The binder covered a surface of the target, a YecR-like lipoprotein from Alphaproteobacteria, made mostly of strands, with a few loop residues alongside. Small nonpolar side chains lay there among threonines, glutamines, aspartates and an exposed phenylalanine.

Target sequence: MRRKSTIFFVLSVGMLAACAQPVSKTPLPVDGSRADGSVVLAFQHNPQIEIPQVDWDAAQRNALSRCNAWGYRNANPFEGVQTTCQAANGYGCLQATTARTYQCTN

The binder was an antibody Fv, its heavy chain (HC) and light chain (LC) each numbered sequentially rather than by an antibody scheme.

Starting design: VH: EVTLKESGPALVKPTQTLTLTCTFSGFSLSGLWSVDGWIRQPPGKALEWLANIPFDRKKYYNPSLKNRLTISKDTSKNQVVLTMTNMDPVDTATYYCARGMGSRYAVWGQGTMVTVSS VL: DIQMTQSPSSLSASVGDRVTITCLASEDGENSAAWYQQKPGKAPKLLIYARFILQSGVPSRFSGSGSGTDYTLTISSLQPEDFATYYCQQITDKAPTFGGGTKVEIK

The predicted pose of the binder on its target:
Amino acid sequence: MRRKSTIFFVLSVGMLAACAQPVSKTPLPVDGSRADGSVVLAFQHNPQIEIPQVDWDAAQRNALSRCNAWGYRNANPFEGVQTTCQAANGYGCLQATTARTYQCTN
Amino acid sequence: EVTLKESGPALVKPTQTLTLTCTFSGFSLSGLWSVDGWIRQPPGKALEWLANIPFDRKKYYNPSLKNRLTISKDTSKNQVVLTMTNMDPVDTATYYCARGMGSRYAVWGQGTMVTVSS
Amino acid sequence: DIQMTQSPSSLSASVGDRVTITCLASEDGENSAAWYQQKPGKAPKLLIYARFILQSGVPSRFSGSGSGTDYTLTISSLQPEDFATYYCQQITDKAPTFGGGTKVEIK
Repeated sequence: MRRKSTIFFVLSVGMLAACAQPVSKTPLPVDGSRADGSVVLAFQHNPQIEIPQVDWDAAQRNALSRCNAWGYRNANPFEGVQTTCQAANGYGCLQATTARTYQCTN
Repeated sequence: EVTLKESGPALVKPTQTLTLTCTFSGFSLSGLWSVDGWIRQPPGKALEWLANIPFDRKKYYNPSLKNRLTISKDTSKNQVVLTMTNMDPVDTATYYCARGMGSRYAVWGQGTMVTVSS
Repeated sequence: DIQMTQSPSSLSASVGDRVTITCLASEDGENSAAWYQQKPGKAPKLLIYARFILQSGVPSRFSGSGSGTDYTLTISSLQPEDFATYYCQQITDKAPTFGGGTKVEIK
């Protein structure tokens, strides 16, 4: 006689193919100008299947690290976050880029 | 949203000093960190960068024109001023002011044509 | 001083064509480049910054790529409003430099 206790998670199988899923994103340095102390951090996602959960605290630390390497003491974000579509099909955007620019300051 | 407009003379005689003013309208917080610059374009020719003045007021000039250029910024008047000495007919061009995040100029004035002739 | 060599200096194309414009920097610029579009009698318009990031309001038929010294602007399907002159720019120097321009004309 063997008893096995199996815990079943009953998930409602809905229309999963049509639902965007949460995805972790960390903005990374993609551009910079040492001469004027500007740093661009960005990430990409597919808006048709992904909902970005963005780590902006890590972004701030990454921007500051770049500014520190150039001899600046602070990193200040410019106003706003910009999202643009890099590629599209008949249903909409396939690849969006989200970018934030930081100003290095003393 | 920020808009830029160049103002100054349309005609300058050789050897005279050109003074151009860029006036900013529509203030935003991004203007506190931005770089303001001047770029010129002779008729039918490529863009040529002249000068930048970033938020910290440090002045940067095209090395080939450095001795002829002065840039300044008056935030109380929302103006950036370019002065170019000893004008010559080869300096005939459309002069643009522009604002960017670094030298990435996202906003441009309409430009002002300056003709240098007798 | 960083020189930007842009090629071709002009090209002729038809609506719907794929267009490729190249820009060669004389020195490595830390993966930084921008592209501008200019129509006759108008100020330049920023299209692409950080090599590949589209400026707000720029259609996705425009794309940028490259690294090191070699950079490319591509228009995947040329439209009537895309007939213009295009300029690359290197951004990593205190004296930013523009390429010589590429005029895209209707065939």

All structures and effects on binding described here were computed, and none was measured in a laboratory. Each mutant was made from, and compared with, the incumbent, meaning the best design up to that point.

## Mutant 1: HC Arg104 to Trp

HC Arg104, in CDR-H3, only grazed target Asp31, Ser38, Val40 and Thr101. With Trp there, the binder was expected to bind far less tightly. No reliable bound structure emerged, but a rigid, bulky ring may have fitted poorly where a flexible cation had lain near an aspartate.

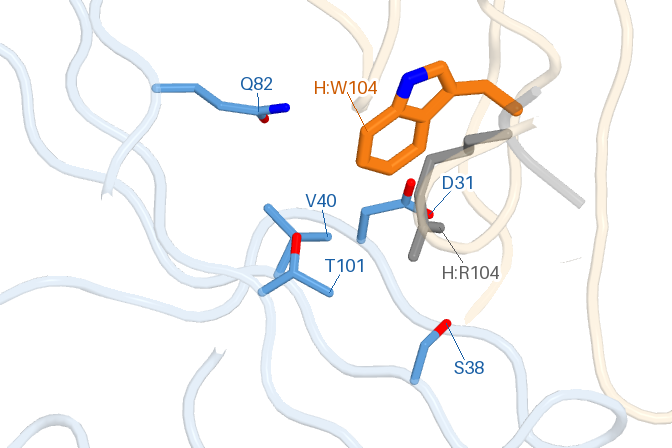
HC Arg104 to Trp, with the old side chain in gray, the new one in orange, and target Asp31, Ser38, Val40, Gln82 and Thr101 in blue. Here and below, any dashes link polar atoms that lie close in one sampled model; a bond that most other predictions lack is treated as absent in the text.

## Mutant 2: LC Phe52 to Asp and LC Ile53 to His

In CDR-L2, LC Phe52 rested on target Val30 and made a backbone hydrogen bond to Gln86, while LC Ile53 lay against target Thr97 and Ala99. Asp and His together were expected to weaken the complex greatly. The binder could not be placed with confidence. Polar replacements probably spoiled nonpolar packing, though the blame could not be divided.

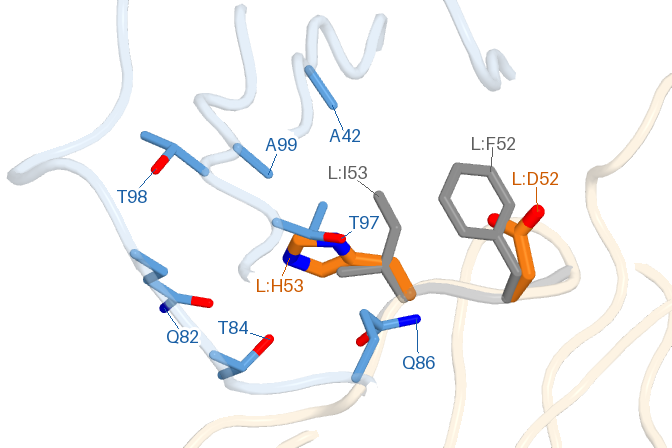
LC Phe52 to Asp and Ile53 to His, overlaid on the earlier pose, near target Gln86, Thr97 and Ala99.

## Mutant 3: HC Ser30 to Phe and LC Leu54 to Phe

HC Ser30 brushed target Phe78 and Glu79, and LC Leu54 met target Thr84 through packing and a backbone hydrogen bond. The model suggested that the two phenylalanines left affinity lower than before. The bound arrangement was uncertain, and either ring might have crowded the interface.

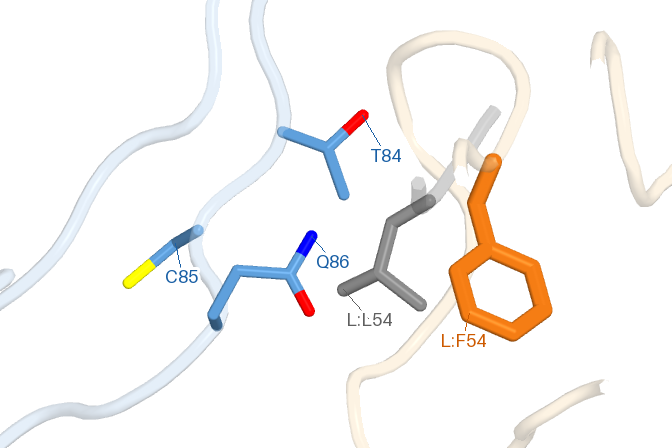
LC Leu54 to Phe beside target Thr84, Cys85 and Gln86.

## Mutant 4: LC Tyr49 to Asp

LC Tyr49, a framework residue, hydrogen-bonded to target Gln82. The predicted verdict on Asp was that binding worsened sharply. No trustworthy contacts could be read, but Asp was probably too short to reach the same partner, and it put a charge where a ring had been.

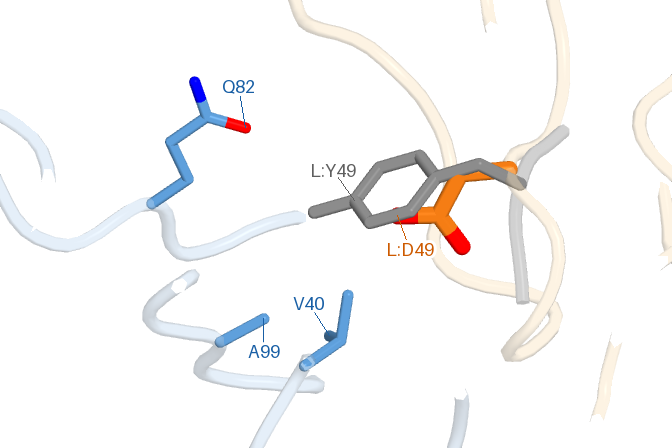
LC Tyr49 to Asp, overlaid on the earlier pose, with target Val40, Gln82 and Ala99.

## Mutant 5: LC Ala50 to Trp

LC Ala50, in CDR-L2, sat against target Asp31. In the prediction, Trp seemed to hurt binding badly. The model settled on no clear complex. When a methyl group already touches the target, there is likely to be little room for an indole.

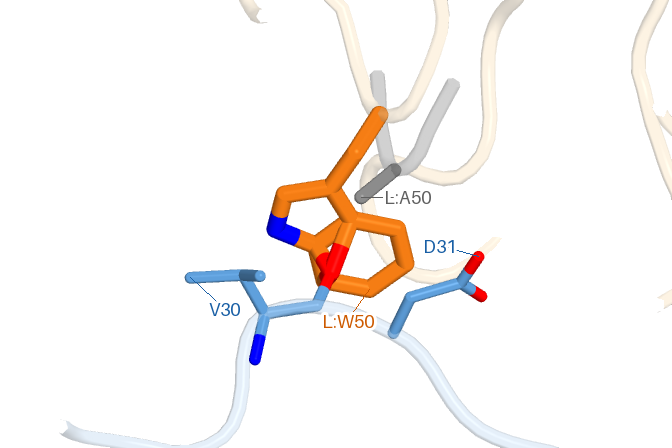
LC Ala50 to Trp next to target Val30 and Asp31.

## Mutant 6: HC Trp33 to Tyr and HC Gly102 to Lys

HC Trp33, in CDR-H1, spread across target Asn76, Phe78, Gln103 and Thr105, while HC Gly102 skimmed target Asp36 and Ser38. Against the incumbent, this pair was predicted to bind much more weakly. No dependable structure showed why. Lys may have strained CDR-H3, since glycine allows turns and close approaches that other residues resist, but that substitution was not tested alone.

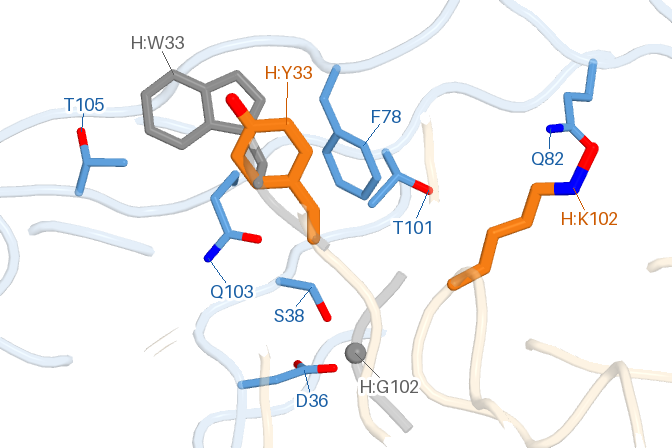
HC Trp33 to Tyr and Gly102 to Lys, with target Asp36, Ser38, Phe78, Gln103 and Thr105.

## Mutant 7: HC Met101 to Pro

HC Met101, in CDR-H3, leaned on target Phe78 and Thr101. With Pro there, the binder was expected to bind far more tightly, and this mutant became the incumbent. Pro kept only the packing against target Phe78, so the contacts did not explain the gain. Its ring restricts the backbone and may have held the loop in a shape suited to binding.

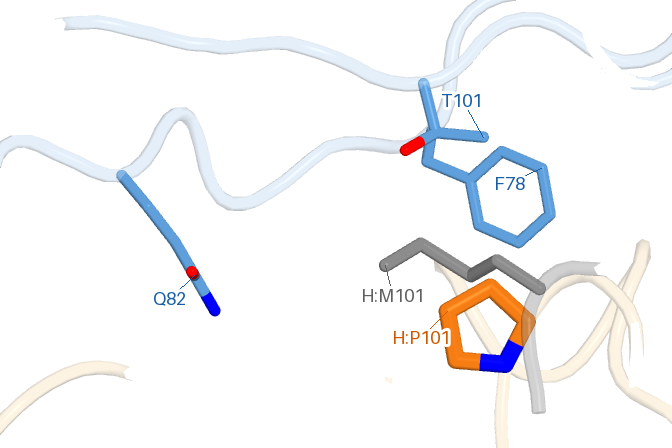
HC Met101 to Pro near target Phe78, Gln82 and Thr101.

## Mutant 8: LC Thr92 to Glu

LC Thr92, in CDR-L3, had no consistent contact with the target. Glu was expected to leave the strength of the complex about unchanged and was not kept. It just reached target Ala35, which offered its charge no partner.

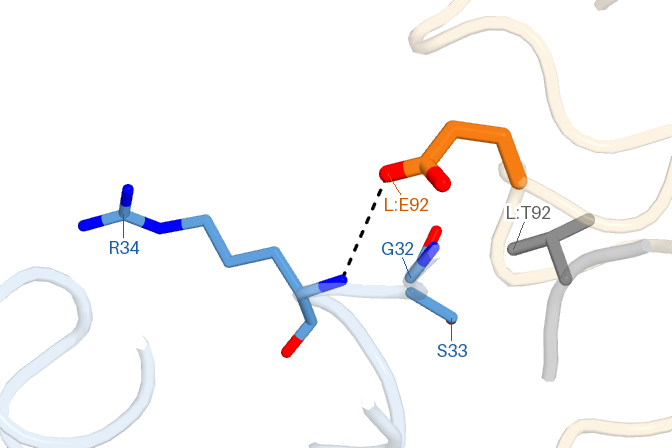
LC Thr92 to Glu, with the old binder overlaid on the new pose, near target Gly32, Ser33 and Arg34.

## Mutant 9: LC Ser56 to Gly

LC Ser56 lightly touched target Gln82 and Thr84. The model suggested that Gly left affinity about where it was, so Ser stayed. The same faint contacts persisted, implying that the hydroxyl had contributed little.

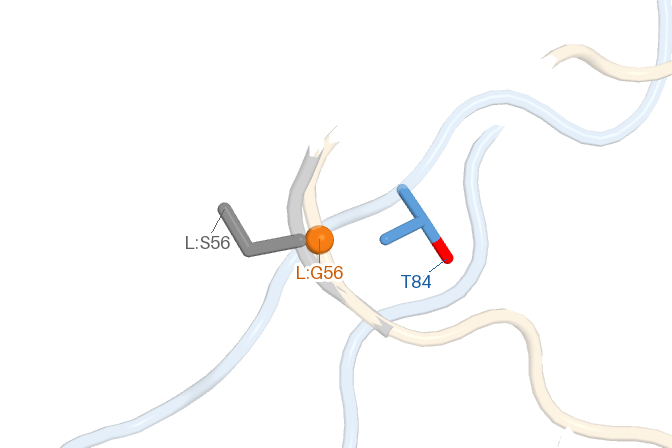
LC Ser56 to Gly beside target Thr84.

## Mutant 10: HC Leu29 to Arg and HC Arg104 to Ser

In the incumbent, HC Leu29 lay against target Glu79 and HC Arg104 hydrogen-bonded to target Thr101. The computed verdict on the pair was much worse binding. Neither new residue held a stable contact, and LC Phe52 lost its backbone bond to target Gln86, although HC Ser30 settled against target Glu79. Together with mutant 1, this hinted that HC position 104 needed arginine's reach or charge, but the other substitution may have shared the blame.

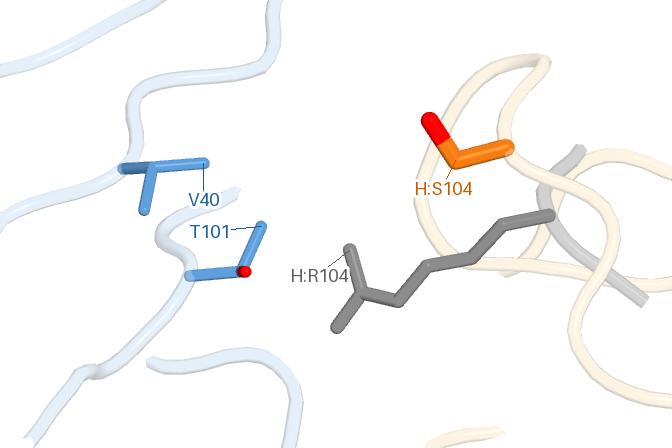
HC Arg104 to Ser with target Val40 and Thr101.

## Mutant 11: LC Pro96 to Lys

LC Pro96, in CDR-L3, made no lasting contact with the target. Lys seemed to help predicted binding and joined HC Pro101 in the incumbent. It formed a salt bridge with target Asp36, while LC Ile53 lost its packing against target Ala99. The long, positive side chain probably helped by reaching a carboxylate that proline could not engage.

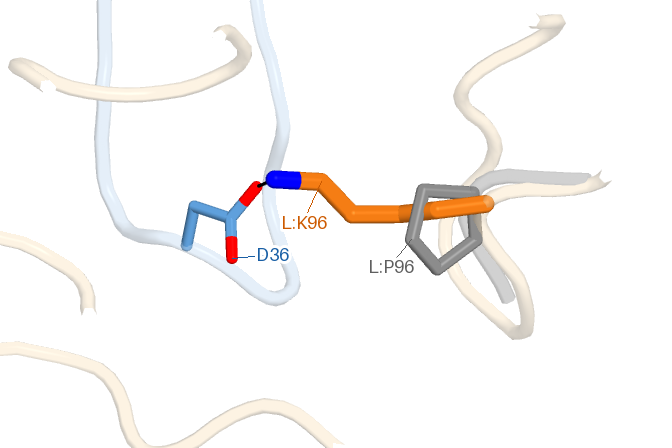
LC Pro96 to Lys, with the old binder overlaid on the new pose, beside target Asp36.

## Mutant 12: HC Pro54 to Leu and LC Phe52 to Tyr

HC Pro54, in CDR-H2, rested on target Asp36, and LC Phe52 made its backbone hydrogen bond to target Gln86. Against the incumbent, the pair was predicted to bind more strongly, and both substitutions were carried forward. The new residues kept those contacts, and HC Tyr60 gained a hydrogen bond to the backbone of target Ala35. Replacing proline may have let CDR-H2 adjust, but neither substitution could be credited alone.

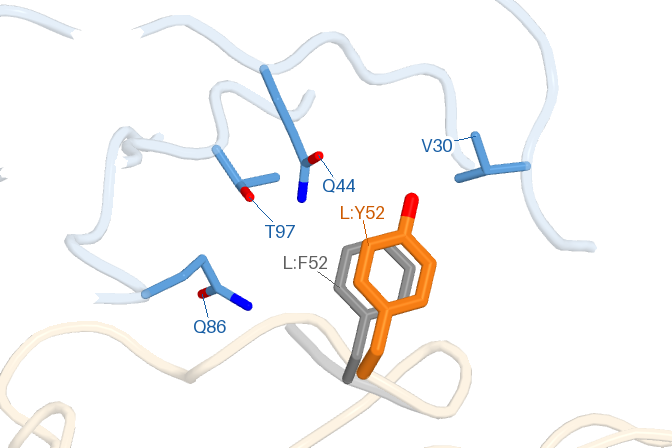
LC Phe52 to Tyr among target Val30, Gln44, Gln86 and Thr97.

## Mutant 13: HC Phe55 to Arg

HC Phe55, in CDR-H2, covered target Gln103 and Thr105. With Arg there, the binder was expected to bind less tightly. Arg found no steady partner. These uncharged target residues apparently offered a surface for a ring to lie on and little to attract a cation.

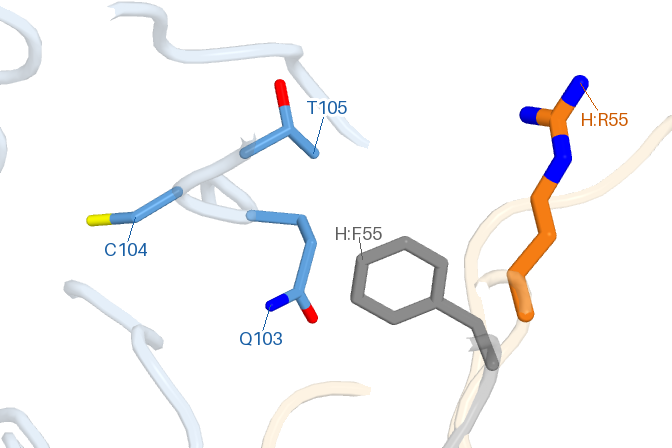
HC Phe55 to Arg near target Gln103, Cys104 and Thr105.

## Mutant 14: HC Trp33 to Leu

HC Trp33 still spanned target Asn76, Phe78, Gln103 and Thr105. Leu was expected to leave the complex about as strong as before, and Trp was retained. Leu touched only target Phe78 and Gln103, which suggested that nonpolar contact there was enough. This tolerance also cast more suspicion on HC Lys102 in mutant 6, although Tyr need not behave like Leu.

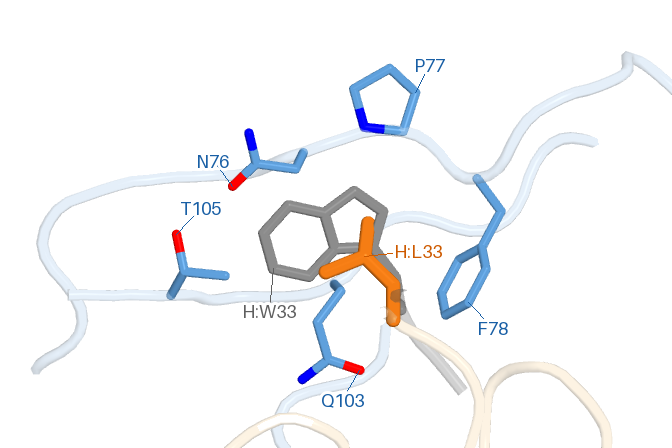
HC Trp33 to Leu with target Asn76, Pro77, Phe78, Gln103 and Thr105.

## Mutant 15: LC Ile53 to Ala

LC Ile53 pressed against target Thr97. The model suggested that Ala left affinity far lower than before. Ala merely grazed target Gln86 and Thr97, and contacts shifted elsewhere. LC Tyr49 moved its packing from target Val40 to Gln82, and LC Arg51 lost a salt bridge with target Asp31. HC Arg104 traded its hydrogen bond to target Thr101 for one to Ser38 and a salt bridge with Asp31. Isoleucine's branched, nonpolar bulk may therefore have set how the binder sat on the strands, a reading consistent with mutant 2.

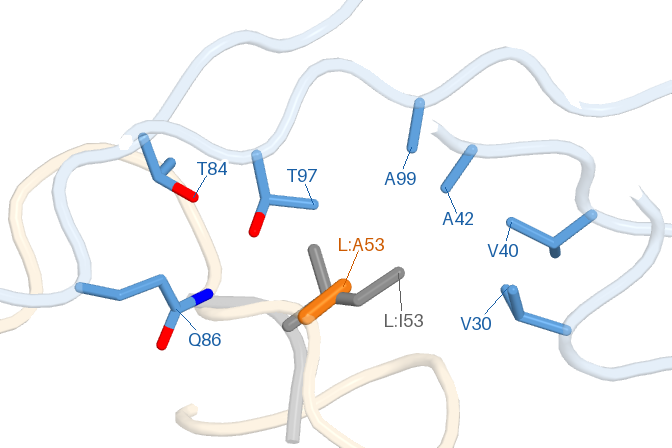
LC Ile53 to Ala among target Val40, Ala42, Gln86, Thr97 and Ala99.

## Mutant 16: HC Phe27 to Leu

HC Phe27, in CDR-H1, had no regular contact with the target. The predicted verdict on Leu was that binding held steady, and the incumbent stood. Leu did not engage the target either, so this nonpolar exchange probably left the interface undisturbed.

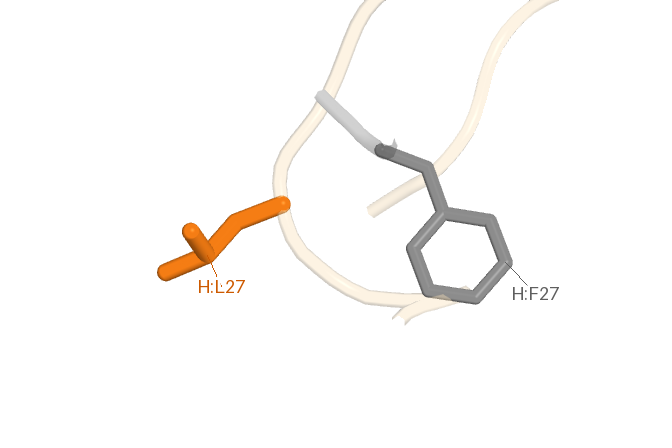
HC Phe27 to Leu, with the old binder overlaid on the new pose and no target residue near enough to draw.

## Mutant 17: HC Leu54 to Val and HC Pro101 to Ala

HC Leu54 lay against target Asp36, and HC Pro101 by then touched both target Phe78 and Thr101. In the model, Val and Ala together seemed to hurt binding, and neither was kept. Val still met target Asp36, Ala retained only Phe78, and HC Lys58 gained a hydrogen bond to target Tyr72. A looser CDR-H3 would fit the lesson of mutant 7, but the shorter Val might also have contributed.

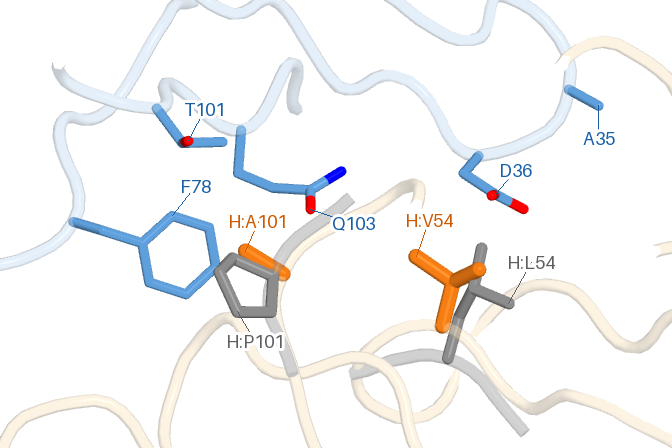
HC Leu54 to Val and Pro101 to Ala, with target Ala35, Asp36, Phe78, Thr101 and Gln103.

## The best design and what the target favored

Mutant 12 was the best overall and was predicted to bind far better than the starting design. It carried HC Pro54 to Leu, HC Met101 to Pro, LC Phe52 to Tyr and LC Pro96 to Lys.

Final design: VH: EVTLKESGPALVKPTQTLTLTCTFSGFSLSGLWSVDGWIRQPPGKALEWLANILFDRKKYYNPSLKNRLTISKDTSKNQVVLTMTNMDPVDTATYYCARGPGSRYAVWGQGTMVTVSS VL: DIQMTQSPSSLSASVGDRVTITCLASEDGENSAAWYQQKPGKAPKLLIYARYILQSGVPSRFSGSGSGTDYTLTISSLQPEDFATYYCQQITDKAKTFGGGTKVEIK

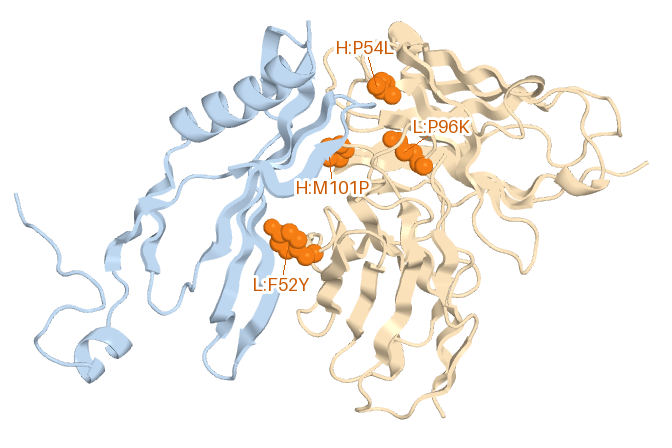
The whole final complex, with the target in pale blue, the binder in pale orange and the side chains that differ from the start as orange spheres.

The predictions favored long, positive side chains at the target's aspartates, with LC Lys96 pairing with target Asp36 and LC Arg51 with target Asp31. Hydrogen bonds from HC Ser103 and LC Ser32, respectively, reached the same carboxylates. In CDR-H3, they favored a rigid Pro at HC 101 against target Phe78, and Arg at HC 104 bonded to target Thr101.

Across the strands, the preferred side chains were an aromatic ring at HC 55 over target Gln103 and Thr105, Tyr at LC 49 on target Val40, and branched, nonpolar Ile at LC 53 on target Thr97. Either Trp or Leu served at HC 33. HC Leu54 and LC Tyr52 were favored as a pair, and backbone hydrogen bonds from LC Tyr52 and LC Leu54 tied CDR-L2 to the target strand bearing Thr84 and Gln86.

The substitutions tried at HC 27, LC 56 and LC 92 made little predicted difference. The predictions argued against putting bulk in place of LC Ala50, shrinking LC Ile53, replacing HC Arg104, or exchanging the rings of LC Tyr49 and HC Phe55 for charged side chains.